# Mutating a minibinder against a Negativicutes terminase

The starting design is an 83-residue minibinder that lays its second and third helices against a terminase from Negativicutes, possibly a single domain of that protein.

Target: MANELTKEEKAQEVYAKQQEYVETLIADGTLPKIRMITRKQRKALDKANLNYLKLPITDKRNPFAVQEDCYDWILDTVYKEHDFSNLPNNVCLVFARMTFASTYQDELAEKN

Starting design: SKDEKEIISLILELMENIKKGDLFKAEVSYSRLKKKYEKAYDNGKLSDSFISVVTKVMRLLFKDFFILYIKNRRKKKKKKKNQ

Binder helix 2 runs past target Q12 and Y15 and gathers around F64. Helix 3 reaches from the target loop around L53 to R97, A101 and L108.

All structures and outcomes here are predictions, with no affinity measurements behind them. Each trial mutates the incumbent, the best design so far, and is compared with it.

## Trial 1: F to L at position 24, Y to S at position 41

Q: Binder F24 rests on target Q12 and A16, and Y41 on target N62. What do smaller residues do?

A: Predicted affinity is higher, and both mutations carry forward. L24 adds target Y15, while S41 makes no lasting contact. Leucine may fit this helix face better, though neither mutation is tested alone.

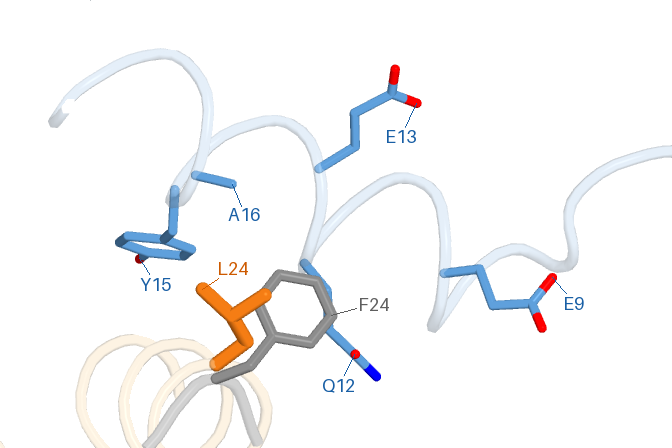
Binder F24 (gray) becomes L (orange) beside target Q12, Y15 and A16 (blue). In every panel, a dashed line is a polar contact in that particular model; the text goes by what most predictions agree on, which may be fewer bonds.

## Trial 2: V to L at position 28, F to H at 62, K to I at 63, Y to L at 69

Q: Binder V28 touches target A11, Q12 and Y15; F62 touches Y52, P63 and F64; K63 lies near K111; and Y69 touches R97 and A101. How do their replacements fare?

A: Computed binding is about level, so the incumbent stays. L28 keeps only target Q12 and L69 only R97, while H62 trades F64 for Q67 and I63 finds L53. Gains may offset losses.

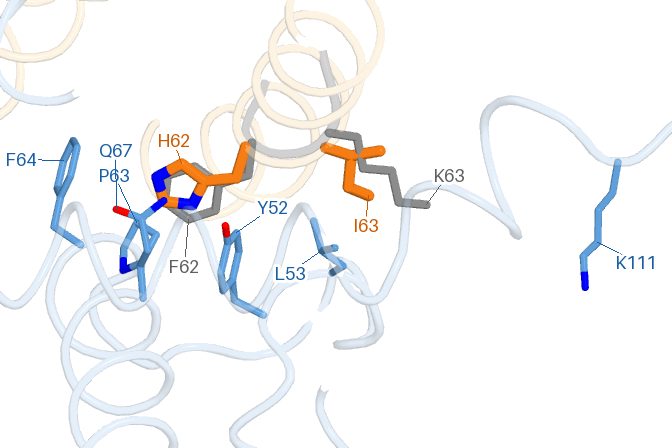
F62 becomes H and K63 becomes I, near target Y52, L53 and P63.

## Trial 3: E to N at position 27

Q: Binder E27 leans on target Y15 and forms a salt bridge with R97. Can a shorter, neutral residue serve?

A: The variant scores below the incumbent. N27 keeps target Y15 but loses the bridge. Lost charge, shorter reach or asparagine's poor helix propensity could be responsible.

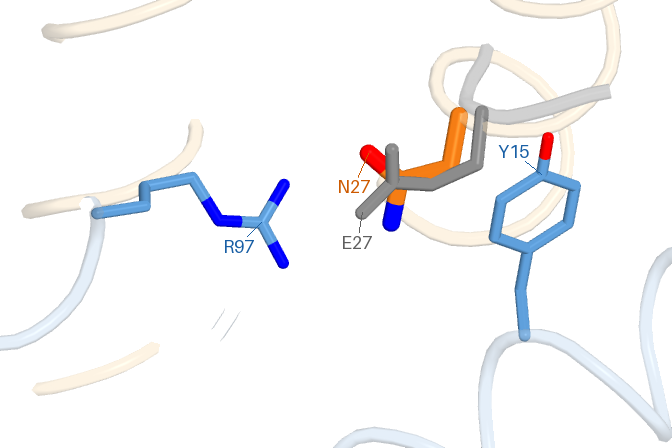
E27 becomes N, beside target Y15 and R97.

## Trial 4: L to F at position 33, F to E at 62, F to Y at 66, K to R at 76

Q: Binder L33 and F62 share target F64, F66 touches target L53, F100, A101 and L108, and K76 pairs with target E23. What follows?

A: The modelled interface deteriorates sharply, leaving no reliable placement. Putting E62's charge against a hydrophobic patch is a plausible but unisolated cause.

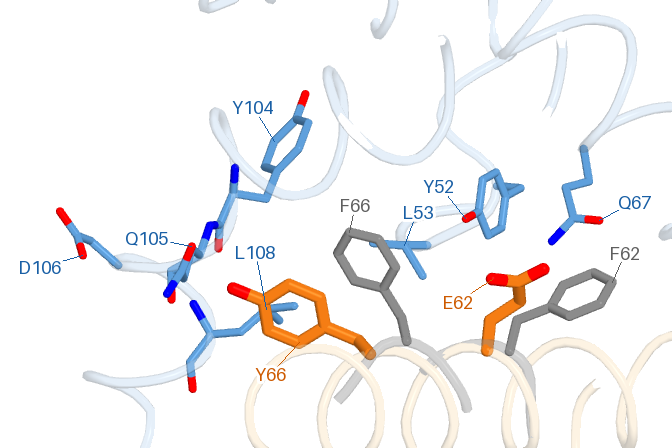
F66 becomes Y and F62 becomes E, overlaid on the earlier pose near target Y52, L53 and L108.

## Trial 5: R to Y at position 73, R to Q at position 74

Q: Binder R73 hydrogen-bonds to the backbone of target M98, and R74 grazes target Q105 and A109. Do these arginines matter?

A: Predicted affinity hardly moves, and the incumbent stays. Both new residues only brush the target, suggesting that these positions contribute little.

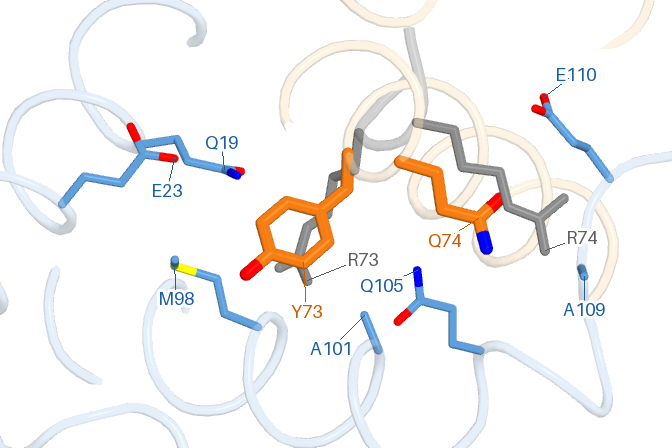
R73 becomes Y and R74 becomes Q, near target E23, M98 and Q105.

## Trial 6: L to F at position 24, Y to Q at 37, R to Q at 59, K to L at 63

Q: Binder L24 touches the target helix around Y15, Y37 touches target F64, R59 bonds to the target loop's backbone, and K63 neighbours target K111. What does replacing them do?

A: Computed binding goes down steeply. No dependable pose emerges, so contacts cannot show which mutation is responsible.

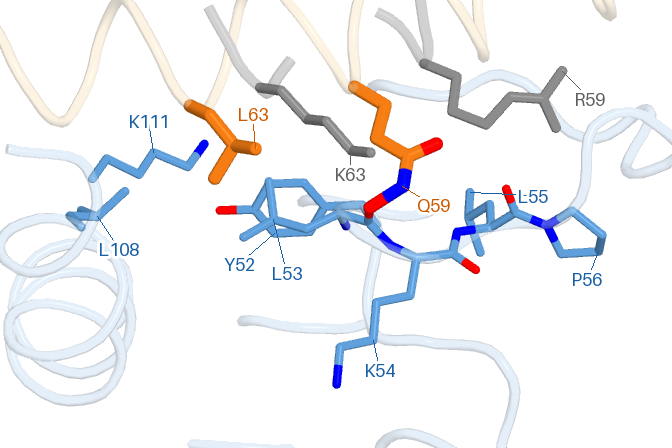
R59 becomes Q and K63 becomes L, near target L55, P56 and K111.

## Trial 7: F to M at position 66

Q: Binder F66 sits among target L53, F100, A101 and L108. How does a flexible chain compare with the ring?

A: This variant is expected to be a stronger binder and becomes the incumbent. M66 exchanges target L53 for R97 and keeps the rest. Methionine probably adapts better to this largely hydrophobic pocket.

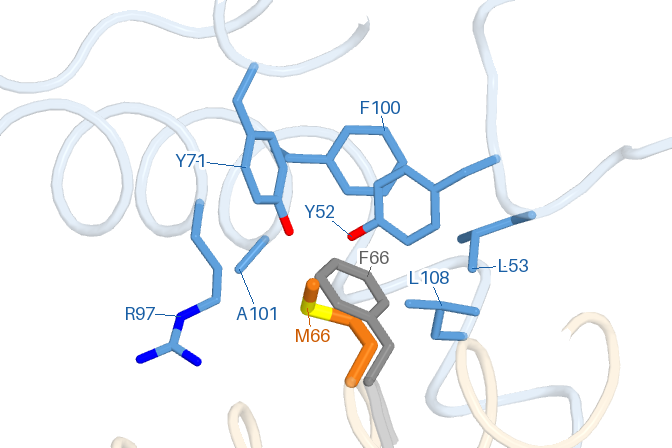
F66 becomes M, among target R97, F100, A101 and L108.

## Trial 8: Y to H at position 69

Q: Binder Y69 hydrogen-bonds to target Q19 and lies against R97 and A101. Will a smaller ring do?

A: Predicted affinity is much lower. H69 bonds to target R97 but loses Q19 and A101, apparently too short to span the two target helices.

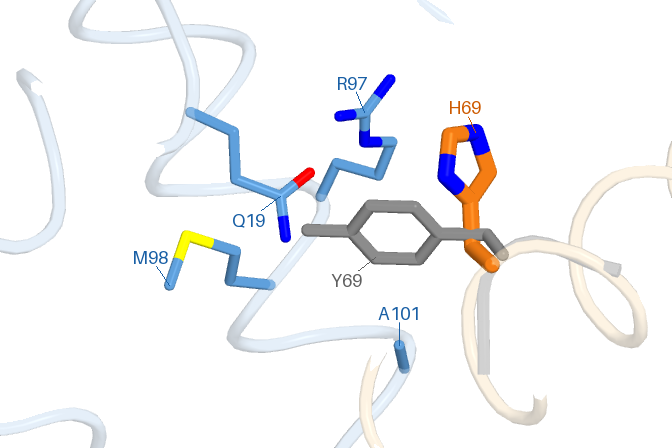
Y69 becomes H, near target Q19, R97 and A101.

## Trial 9: E to Q at position 27, R to E at 59, M to F at 66, I to W at 70

Q: Binder E27 pairs with target R97, R59 holds target L55, and M66 and I70 share target A101 and L108. What happens when all change?

A: The variant scores far below the incumbent and cannot be placed with confidence. Restoring F66 undoes an earlier gain, and charge reversal or tryptophan's bulk may add to the cost.

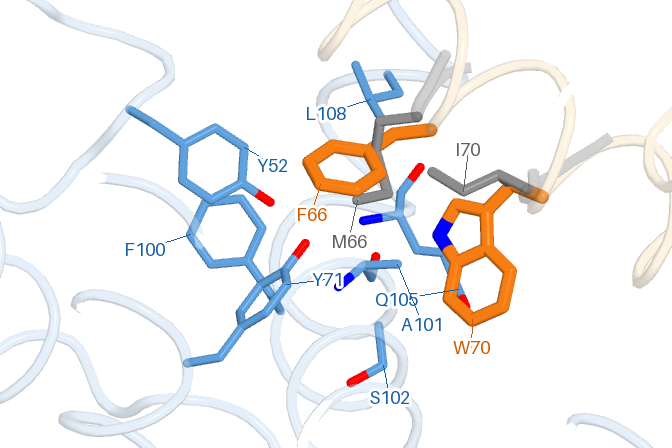
M66 becomes F and I70 becomes W, near target A101, Q105 and L108.

## Trial 10: D to N at position 22, T to M at 55, R to L at 73, K to R at 76

Q: Binder D22 and K76 lack stable contacts, T55 skims the target loop, and R73 pairs with target E23. How does this combination fare?

A: The modelled interface improves, and all four mutations carry forward. M55 settles against target L55, D59 and P63. Binder R76 and K80 now pair with target E23, while L73 makes glancing contact and N22 nothing steady. Fuller loop packing and the new salt bridges may both help.

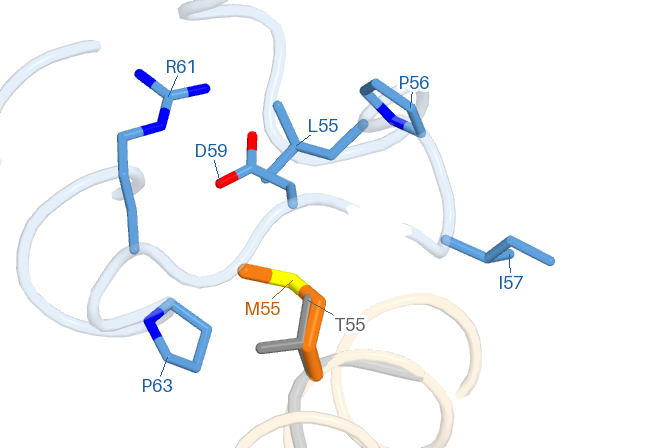
Binder T55 becomes M, beside target L55, D59 and P63.

## Trial 11: L to M at position 33, Y to R at 69, L to V at 73, R to L at 76

Q: Binder L33 touches target F64, Y69 spans target Q19 and R97, and L73 grazes target E23, R76's partner. What do these mutations bring?

A: Computed binding goes down markedly. M33 keeps target F64, V73 only brushes Q19, and L76 disengages. R69 puts positive charge beside target R97, probably part of the penalty.

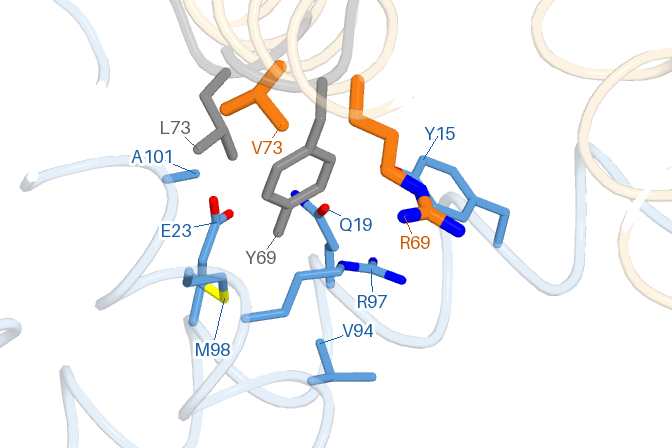
Y69 becomes R and L73 becomes V, near target Q19 and R97.

## Trial 12: E to M at position 27, M to I at position 58

Q: Binder E27 engages target Y15 and R97, and M58 covers target P63 and F64. Does this pair shift anything?

A: It scores about level with the incumbent, which stays. I58 keeps both contacts, and M27 keeps target Y15 without the salt bridge, which therefore looks replaceable.

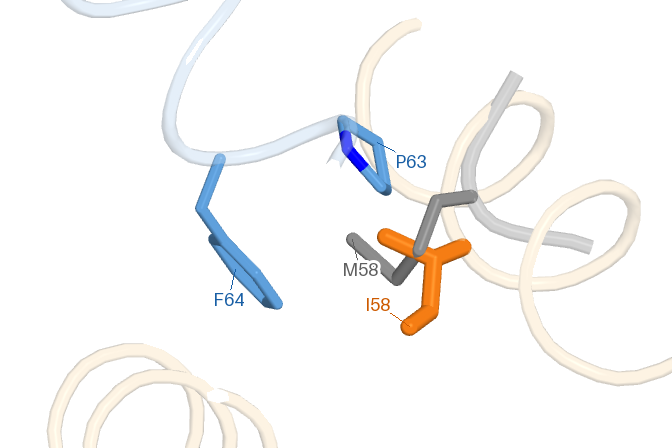
M58 becomes I, against target P63 and F64.

## Trial 13: Y to Q at position 69, R to W at position 76

Q: Binder Y69 touches target Q19, R97, M98 and A101, while R76 pairs with target E23. How do glutamine and tryptophan compare?

A: A much weaker binder is expected. Q69 retains only target R97, and W76 hydrogen-bonds to target E23 without pairing charges. Either loss could matter.

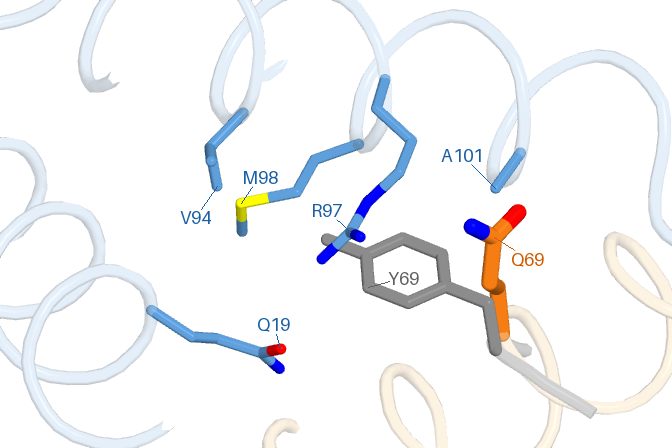
Y69 becomes Q, near target Q19, R97 and M98.

## Trial 14: L to N at position 24, E to K at 27, I to W at 51, K to M at 56

Q: Binder L24 and E27 share target Y15, E27 pairs with target R97, and I51 and K56 touch target K60 and I57 respectively. What results?

A: The modelled interface deteriorates greatly. N24 loses target Y15, K27 faces the like charge of R97, and M56 drops away. W51 spreads along the target loop, but repulsion and lost packing probably outweigh that.

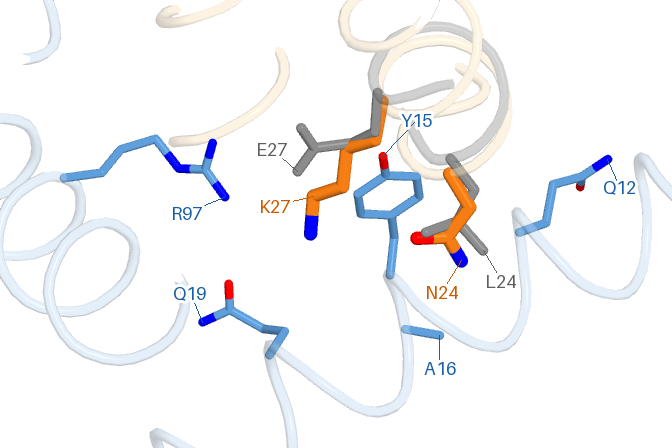
L24 becomes N and E27 becomes K, near target Y15 and R97.

## Trial 15: Y to V at position 69, L to N at position 73

Q: Binder Y69 bonds to target Q19, which L73 only skims. What does changing both do?

A: Predicted affinity is far lower. V69 scarcely reaches target R97. N73 now bonds to target Q19, suggesting that such a bond cannot replace the ring's packing.

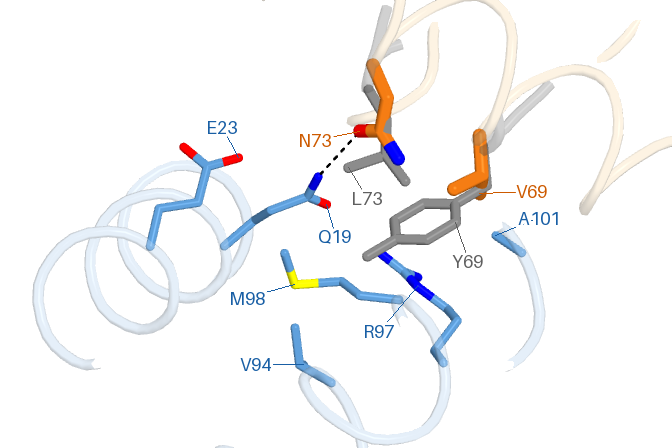
Y69 becomes V and L73 becomes N, near target Q19, R97 and A101.

## Trial 16: E to M at position 27

Q: Binder E27 rests on target Y15 and pairs with R97. How does methionine fare alone?

A: Computed binding is essentially unchanged, and E27 stays. M27 keeps target Y15 and loses the bridge, just as asparagine does, so contacts do not explain their different outcomes. A long, helix-friendly chain may compensate.

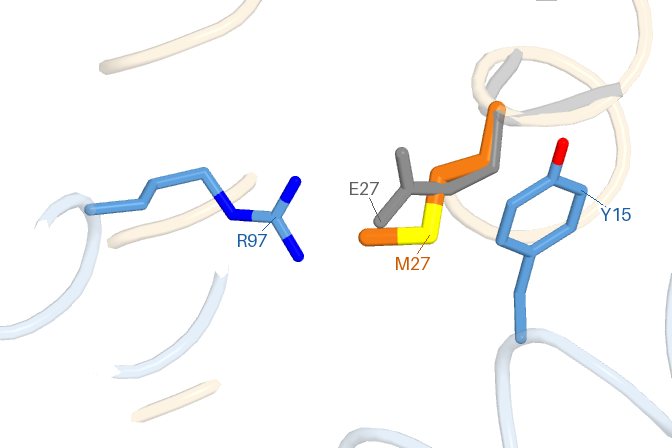
E27 becomes M, beside target Y15 and R97.

## Trial 17: Y to Q at position 69, K to R at position 80

Q: Binder Y69 links target Q19 with the R97 helix, and K80 pairs with target E23. What happens with binder R76 left intact?

A: The variant scores far below the incumbent. Q69 again holds only target R97, and R80 just brushes target E23. Given trial 8, losing tyrosine is the likelier cause.

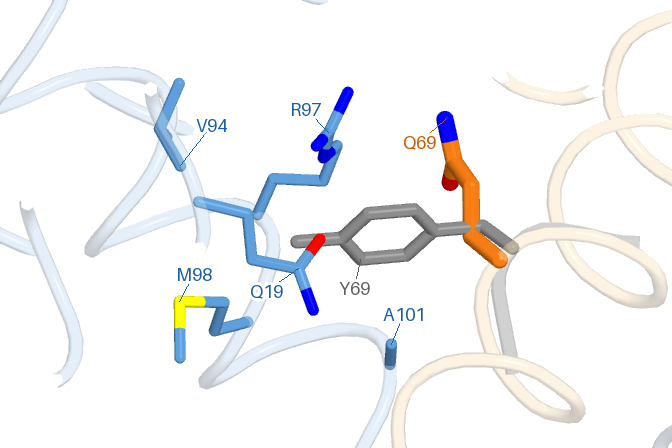
Y69 becomes Q, near target Q19, R97 and A101.

## The resulting design

The best design comes from trial 10, with predicted affinity far higher than the start and a confidently modelled interface. It carries L24 and S41 from trial 1, M66 from trial 7, and N22, M55, L73 and R76 from trial 10.

Final design: SKDEKEIISLILELMENIKKGNLLKAEVSYSRLKKKYEKASDNGKLSDSFISVVMKVMRLLFKDFMILYIKNLRKRKKKKKNQ

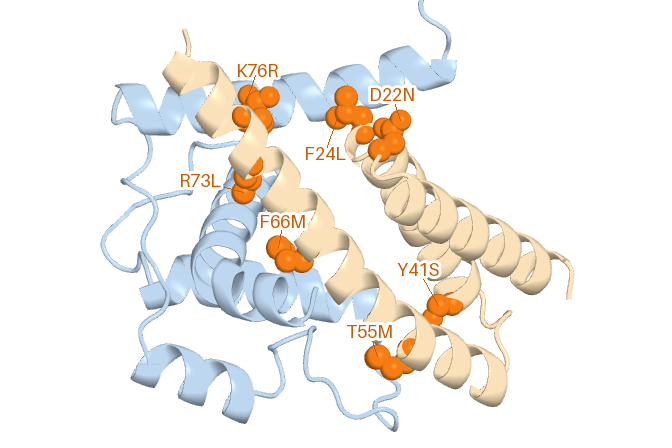
The final complex, with the target pale blue, the binder pale orange and mutated side chains as orange spheres.

## What this target wants from a binder

The predictions favor methionine at binder position 66, against target F100, A101 and L108, and tyrosine at 69, spanning target Q19 and R97. Once M66 is present, every variant lacking Y69 fares far worse, although leucine is tolerated in an earlier combination. Position 27 suits glutamate or methionine, lying along target Y15.

With less direct evidence, they favor leucine at 24, methionine at 55 and arginine at 59 against the target loop, hydrophobic residues at 33, 37, 58 and 62 around target P63 and F64, and positive charges at 76 and 80 near target E23.

They disfavor asparagine at 27 and, judging from combined mutations, positive charge beside target R97 or negative charge at binder positions 59 and 62.